Engineer: The target is a DUF2249 domain-containing protein from Hyphomicrobiales, and the binder is an antibody Fv.

Target: MTPIAAETERVIDIKDIDPRHRHMIIQQLVAHLAPGASLQLVVDHDPKPLRFQLEAKHGAHCQWTYLEQGPDIWRVRLQL

Starting design: VH: EVQLQQSGAELVKPGASVKLSCTASGFTIEYALMHWVKQRPEKGLEWIGRILQVVGGTKYDPKFQDKATITADTSSNTAYLQLSSLTSEDTAVYYCAGLDWYGGEYWGQGTTLTVSS VL: DIQMTQSPASLSASVGETVTITCRASGNINNDLAWYQQKQGKSPQLLVYNANNLADGVPSRFSGSGSGTQYSLKINSLQPEDFGSYYCQHDNYKSSTFGGGTKLEIK

The predicted pose of the binder on its target:
Amino acid sequence: MTPIAAETERVIDIKDIDPRHRHMIIQQLVAHLAPGASLQLVVDHDPKPLRFQLEAKHGAHCQWTYLEQGPDIWRVRLQL
Amino acid sequence: EVQLQQSGAELVKPGASVKLSCTASGFTIEYALMHWVKQRPEKGLEWIGRILQVVGGTKYDPKFQDKATITADTSSNTAYLQLSSLTSEDTAVYYCAGLDWYGGEYWGQGTTLTVSS
Amino acid sequence: DIQMTQSPASLSASVGETVTITCRASGNINNDLAWYQQKQGKSPQLLVYNANNLADGVPSRFSGSGSGTQYSLKINSLQPEDFGSYYCQHDNYKSSTFGGGTKLEIK
């Protein structure tokens, strides 16, 4: 049973986002993330292009943590 | 349905430059990691570099930093590899590979480059 | 700069045998490692990604393992179609490196 401790941390299931707009929507969510706050992304594949994009843009300030590593469910925590 | 189609074989002289192309269908290269890979005859795979067009960023293996230039044109959905100051050591098959936003990985068929006087 | 050391460089084995190919990274690569098969005259094909996830359509006799700096590809019950070359690859946002390759020949 997963606790409901994530009410202060948003969990975004990327499959719920129109594929054509996923990168832009996620970039906006990250851009509005308060300092010290985090969010989780849930997806059905390794989101490696997104990881590279965020690491290139934010450098060492981007903390990318895999919480689940597939093969069916991938979960990542982002902190800036 | 997804395909990476590379340009045809090239025969060029030492000292020239060449520009190889890789056109994607079935996904958009702007948000993909597009890689270029070299394979000399009877040799292993060598990573040249990659482009992630959405951030305008390229990365190169230091060995290729003064040899290769990787670009992309999103309107034609095509990635390019330009090789300069060609020598016989540049004779190889060149592959493009793409890792799309949706987790798919695709390889082109390879382009044979022959550098001969 | 991460260097990948792949061994052995060549390997002969009989159909039905189990073989293991290894890659050692010069630093921790956090499972950012893939394995590829390349048959002569063909483009490389992905076998394993993220160290231990089998790509779609790859037979279950292939498996990847390892962590940190040491990784392995295991092929159980070797089949004639497994003949070819095998490469590991480390890939992160800064750089990418292939191992030197392993040529697998069927005895």

Where do they meet?

Analyst: On a mostly helical target surface, where basic K48 and R51 lie among P49 and F52, with H23, H45 and W74 also involved. Every structure and outcome here is a prediction, with no affinity experiment behind it. Numbering is sequential along each chain; binder residues are marked heavy or light, and unmarked residues are the target's.

Engineer: Take heavy Y102→Q / light D91→I. The tyrosine rests on P19 and hydrogen-bonds to its backbone; the aspartate touches F52 and holds K48 by a salt bridge and a backbone hydrogen bond. Does this weaken or strengthen the association?

Analyst: The prediction is that it weakens it, so the starting design remains the incumbent. No reliable pose emerges, but depriving K48 of its acidic partner is a plausible cause.

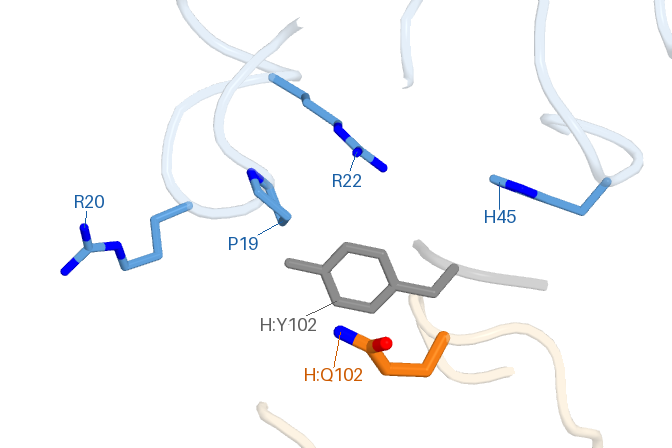
Heavy Y102→Q overlaid on the earlier pose, with the old side chain gray, the new orange, and target P19, R20, R22 and H45 blue. Only one of the repeated predictions is pictured each time, with dashes for its possible hydrogen bonds; the text goes by what most predictions agree on, which may be fewer bonds.

Engineer: Heavy L33→Y/W101→R replaces a leucine against K48, P49 and F52, and a tryptophan against R22, H23, I26 and L50, backbone-bonded to H45. Is this candidate worse at binding?

Analyst: Yes, it is predicted to be worse, and its pose is uncertain. Tyrosine may crowd the site, or arginine may be repelled by this basic surface.

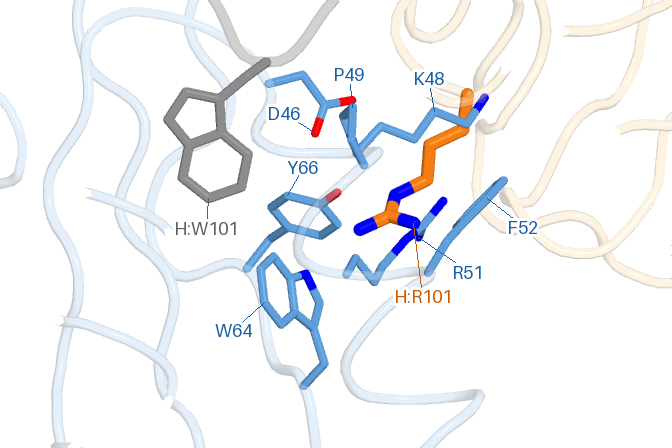
Heavy W101→R overlaid on the earlier pose, with target K48, P49, R51 and F52.

Engineer: Heavy Y102 contacts P19, and light N53 hydrogen-bonds to the Q69 backbone. True or false: heavy Y102→G / light N53→L makes a weaker binder.

Analyst: False, modelled binding is stronger, and both replacements carry forward. Leucine lies against P71 and W74, glycine grazes H45, and heavy V55 reaches A56. Covering two rings with a nonpolar side chain probably helps, though the replacements' effects cannot be separated.

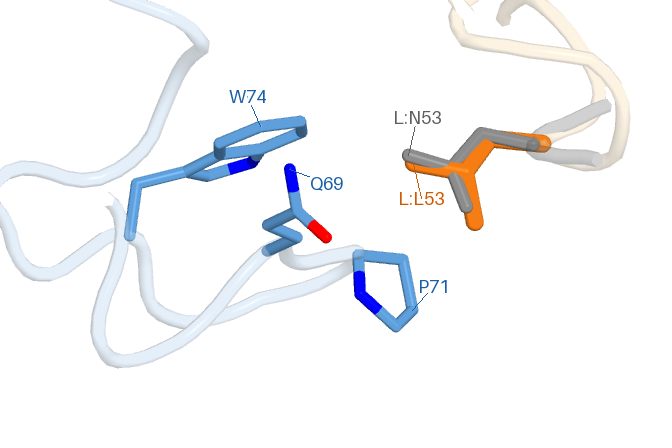
Light N53→L with target Q69, P71 and W74.

Engineer: Heavy L33 touches K48, P49 and F52; heavy Q53 has no lasting contact; heavy W101 now meets R22, H23, P49, L50 and H45. Would you expect heavy L33→I/Q53→A/W101→D to destabilise the complex?

Analyst: No, I expect it to be stabilised, and this becomes the incumbent. Isoleucine keeps the same partners, and alanine has none. Aspartate keeps the backbone bond to H45 and the H23 contact, adding a hydrogen bond to H23. A short acid may suit this basic neighbourhood, but the gain belongs to the trio.

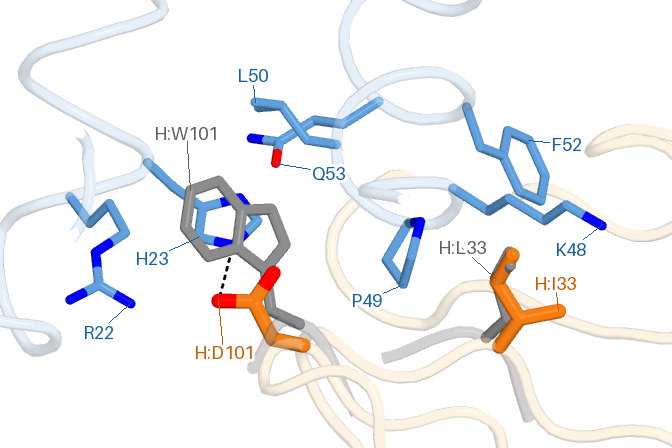
Heavy W101→D/L33→I with target R22, H23, K48, P49 and F52.

Engineer: Heavy Y31→R/D101→T changes that aspartate and a tyrosine that also leans on H23. Does the association weaken or strengthen?

Analyst: It weakens in the model. Arginine still meets H23, but threonine retains only the backbone bond to H45. Losing the hydrogen bond to H23 is a likely cost.

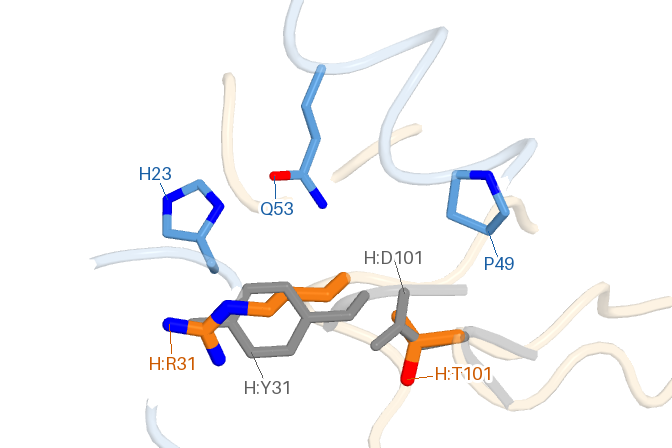
Heavy D101→T/Y31→R with target H23, P49 and Q53.

Engineer: Heavy R50 sits against F52, and heavy V55 against Q53 and A56. Does heavy R50→Y/V55→T bind worse than the incumbent?

Analyst: Yes, far worse by prediction. Tyrosine keeps F52, but threonine has no lasting contact, and heavy I33 loses K48. The more polar threonine or the rigid ring may disturb packing along this helix.

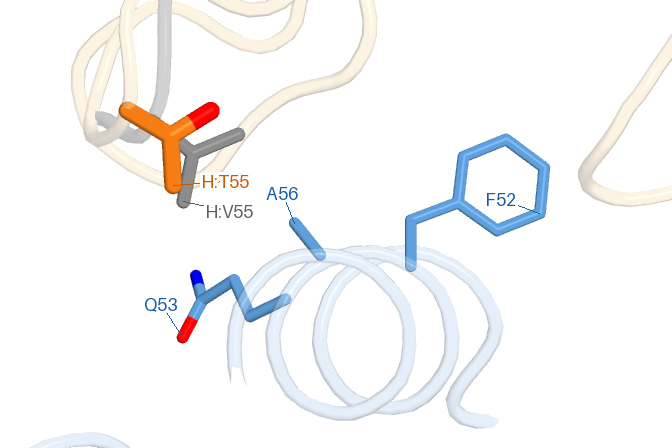
Heavy V55→T with target F52, Q53 and A56.

Engineer: Heavy G57 only brushes F52, and light N31 has no consistent partner. True or false: heavy G57→N / light N31→K weakens binding.

Analyst: False, computed binding strengthens, and both join the incumbent. Asparagine settles on A56, while lysine stays unengaged. Heavy Y31 gains a backbone hydrogen bond to Q53 as heavy L52 leaves that residue. A side chain where glycine has none may improve the fit, although lysine could contribute indirectly.

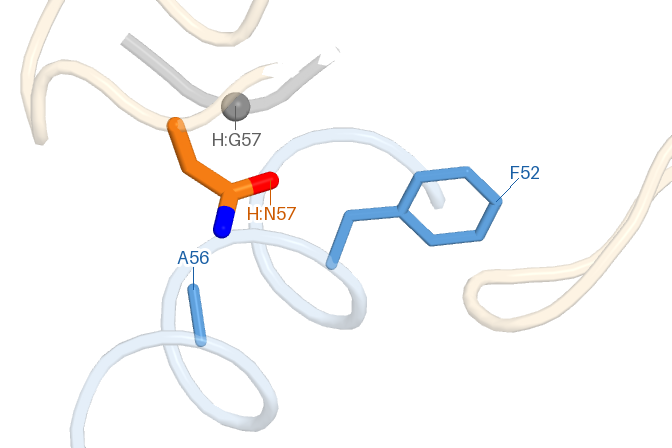
Heavy G57→N with target F52 and A56.

Engineer: Heavy D101 bonds to H23 and H45, and light L53 covers P71 and W74. Would heavy D101→S / light L53→R destabilise the complex?

Analyst: Yes, a large destabilisation is expected, with a different pose. Serine hydrogen-bonds to Q27, while arginine bonds to the P71 backbone and forms a salt bridge with D72. These polar links apparently cannot make up for the original arrangement.

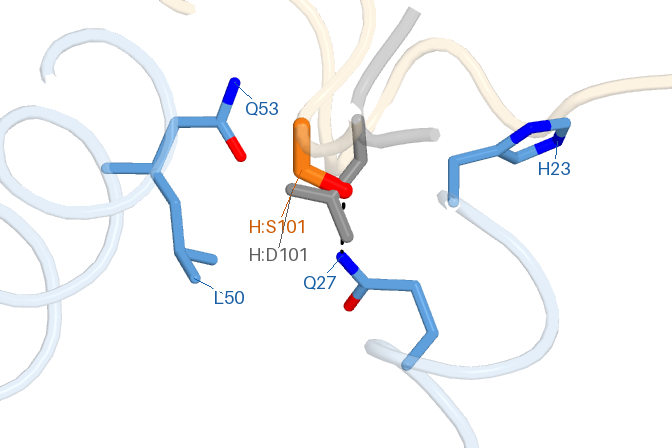
Heavy D101→S with target H23, Q27, L50 and Q53, the old binder overlaid on the new pose.

Engineer: Heavy R50→K/D101→F replaces an arginine now just skimming F52, and the same aspartate at H23. Weaker or stronger association?

Analyst: Much weaker, as modelled. Lysine meets F52; phenylalanine meets R22 and keeps the H45 backbone bond, but cannot hydrogen-bond to H23. Contacts around Q53 reshuffle, and light D32 loses its salt bridge to R51. The added packing seems a poor trade for those polar links.

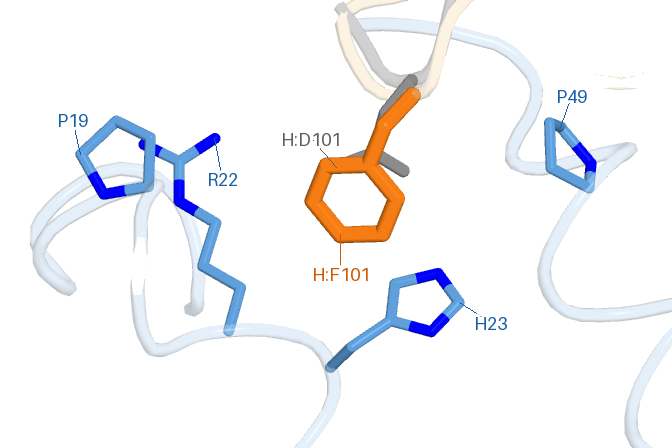
Heavy D101→F with target P19, R22, H23 and P49.

Engineer: Heavy V54 touches Q53, light L53 covers P71 and W74, and light D91 holds K48. Is heavy V54→H / light L53→M / light D91→Q a worse binder?

Analyst: Yes, it is predicted to be worse. Histidine keeps Q53, methionine keeps only P71, and glutamine merely grazes F52. Light N50 also loses W74. New heavy-chain contacts around P19 probably fail to offset the losses at K48 and W74.

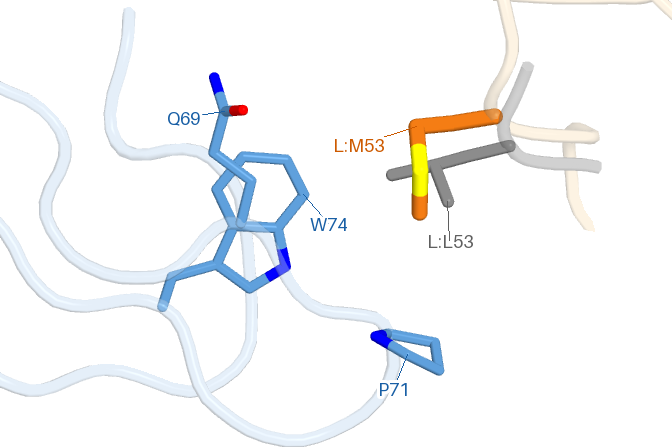
Light L53→M with target Q69, P71 and W74.

Engineer: Light Y49, in the framework, rests on W74, and light K94 brushes E55. True or false: light Y49→M/K94→N makes a weaker binder.

Analyst: False; predicted binding barely shifts, and the incumbent stays. Methionine lets go of W74, while asparagine still brushes E55. Light N50 gains a hydrogen bond to D46, which may compensate.

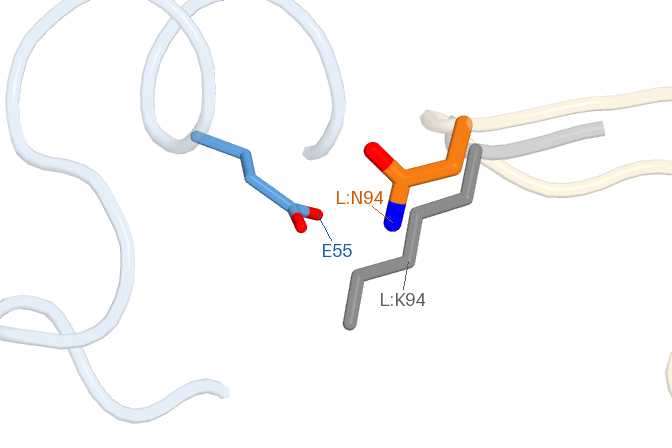
Light K94→N with target E55.

Engineer: Heavy L99 lies on K48 and P49, heavy G102 grazes H45, and light L53 covers P71 and W74. Would you expect heavy L99→Y / heavy G102→Y / light L53→Y to destabilise the complex?

Analyst: Yes, severely, according to the model. Heavy Y99 adds a bond to the D46 backbone, and heavy Y102 reaches P19. Light Y53 bonds to the Q69 and G70 backbones but leaves W74. The R51 salt bridge and the backbone bonds to K48 and Q53 disappear, suggesting that the combined bulk displaces the binder.

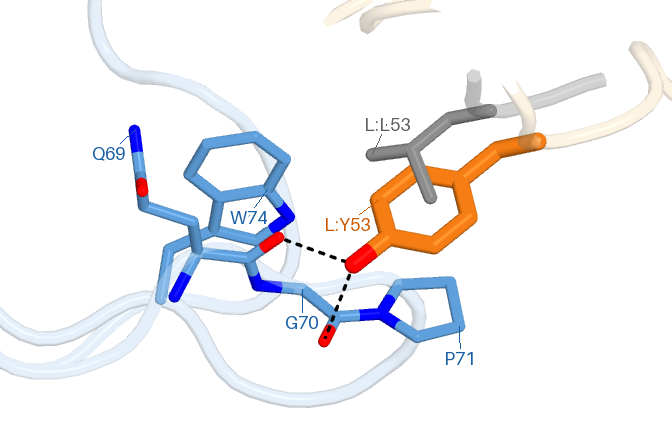
Light L53→Y with target Q69, G70, P71 and W74.

Engineer: Heavy R50 skims F52, and light D32 pairs with R51. Does heavy R50→W / light D32→Q weaken or strengthen the association?

Analyst: It greatly weakens the computed association. Tryptophan lies against F52, but glutamine hardly reaches R51, and the backbone bonds to K48 and Q53 go. A neutral amide cannot form the salt bridge, which probably matters, though the large ring may also interfere.

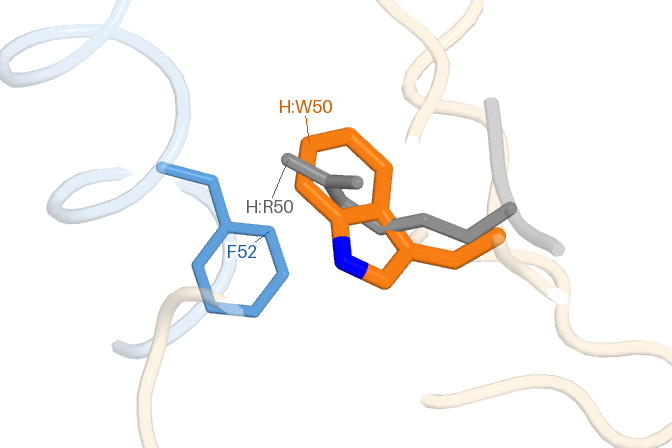
Heavy R50→W with target F52.

Engineer: Heavy V55 now only grazes A56, and light N50 sits against W74. Is heavy V55→R / light N50→Q worse than the incumbent?

Analyst: Yes, predicted binding is far worse. Arginine brushes K57, and glutamine keeps W74, so the local contacts explain little. The damage may be indirect: heavy I33 loses K48, heavy N57 loses A56, and the R51 salt bridge breaks.

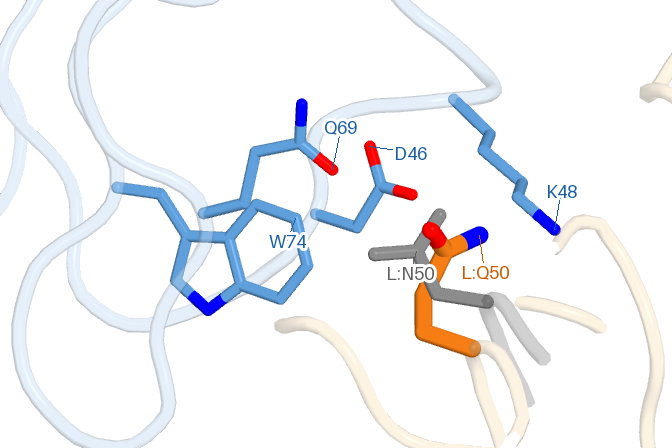
Light N50→Q with target D46, K48, Q69 and W74.

Engineer: Heavy L99 meets K48 and P49, heavy G103 skims H45, and light D91 holds K48. True or false: heavy L99→Y / heavy G103→H / light D91→E weakens binding.

Analyst: True, modelled binding is weaker. Tyrosine again bonds to the D46 backbone, and histidine finds no partner. Glutamate touches F52 and keeps the K48 salt bridge, but not the backbone bond, while contacts at H23, Q53 and A56 thin out. Preserving charge may not suffice when side chains grow.

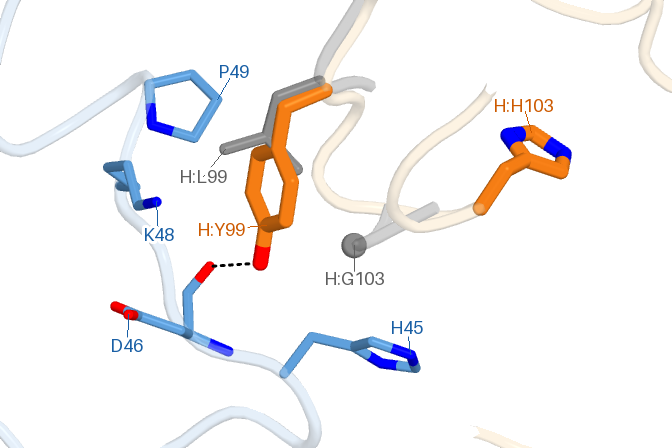
Heavy L99→Y/G103→H with target H45, D46, K48 and P49.

Engineer: Heavy Y31 engages H23 and Q53, heavy D101 bonds to H23 and H45, and heavy G102 grazes H45. Would heavy Y31→R/D101→E/G102→K destabilise the complex?

Analyst: Yes, that is the expectation. Arginine and lysine make only glancing contacts, and glutamate keeps just the H45 backbone bond. The longer acid may fit H23 poorly, and the positive charges may be unwelcome near R20.

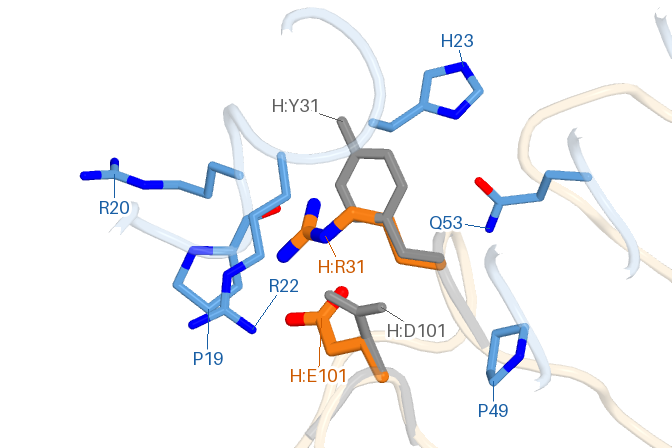
Heavy Y31→R/D101→E with target P19, R20, R22, H23, P49 and Q53.

Engineer: Light N50→T/L53→T changes two residues on W74, the leucine also touching P71. Does the association weaken or strengthen?

Analyst: It weakens sharply in the prediction. Light T50 keeps W74, but light T53 reaches only P71. Light D32 switches from R51 to K48, and heavy Y31 loses its bond to Q53. Threonine may be unable to span both rings as leucine does, letting the interface slip.

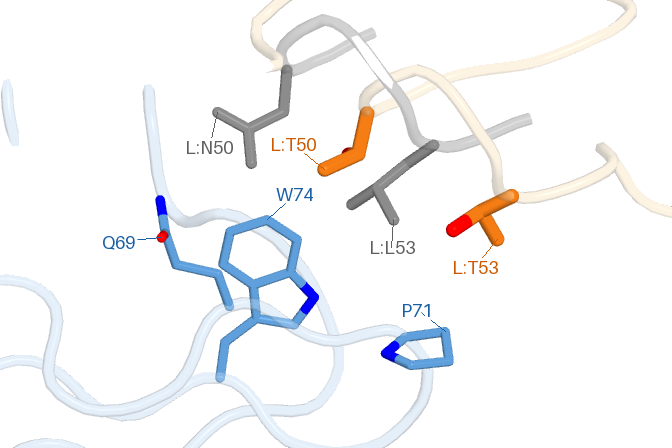
Light L53→T/N50→T with target Q69, P71 and W74.

Engineer: Heavy Y31 engages H23 and Q53, light Y49 rests on W74, and light N92 brushes F52. Is heavy Y31→R / light Y49→H / light N92→K worse at binding?

Analyst: Yes, far worse as computed. Arginine keeps only H23, histidine leaves W74, and lysine grazes K48. Heavy I33 loses K48, and the R51 salt bridge breaks. Extra positive charge facing a basic site is a plausible reason.

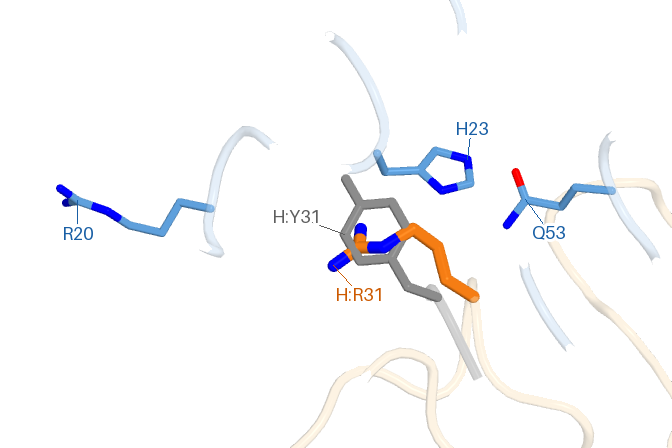
Heavy Y31→R with target R20, H23 and Q53.

Engineer: Which design is best overall?

Analyst: The incumbent, carrying heavy L33→I/Q53→A/G57→N/W101→D/Y102→G and light N31→K/N53→L. It is predicted to bind far better than the start, with a confidently modelled interface.

Its sequence: VH: EVQLQQSGAELVKPGASVKLSCTASGFTIEYAIMHWVKQRPEKGLEWIGRILAVVGNTKYDPKFQDKATITADTSSNTAYLQLSSLTSEDTAVYYCAGLDDGGGEYWGQGTTLTVSS VL: DIQMTQSPASLSASVGETVTITCRASGNINKDLAWYQQKQGKSPQLLVYNANLLADGVPSRFSGSGSGTQYSLKINSLQPEDFGSYYCQHDNYKSSTFGGGTKLEIK

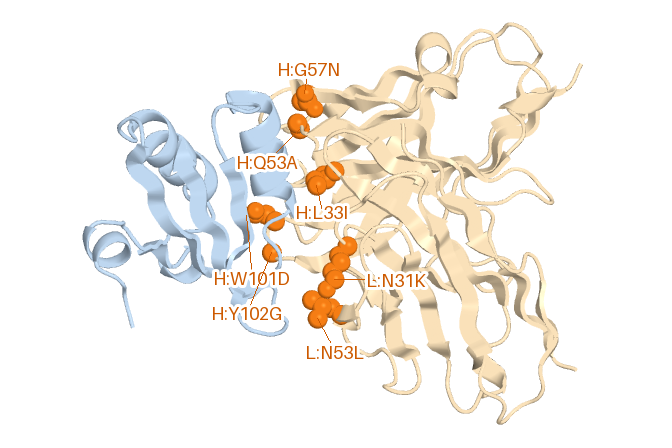
The whole final complex, target pale blue and binder pale orange, with side chains that differ from the start as orange spheres.

Engineer: What does this target want from a binder?

Analyst: The predictions favour short acids at three places: light D32 for R51, light D91 for K48, and heavy D101 for H23, with its backbone bonded to H45. They favour medium-sized nonpolar side chains for packing: heavy I33 and heavy L99 over K48 and P49, heavy L52 on F52, heavy V54 on Q53, and light L53 across P71 and W74. Around these, heavy Y31 links H23 and Q53, heavy N57 meets A56, light N50 meets W74, and light Y93 covers F52, E55 and A56. Light Y49 appears more negotiable.

They disfavour added positive charge near the target's basic residues, bulkier side chains at heavy positions 99, 102 and 103, and neutralising the aspartates or, where tried, lengthening them. Every candidate replacing heavy R50 also fares badly, which its modest contact does not explain. Since replacements always come in groups, these preferences are inferences, but a new contact is generally a poor bargain if it costs the links to H23, K48 or R51.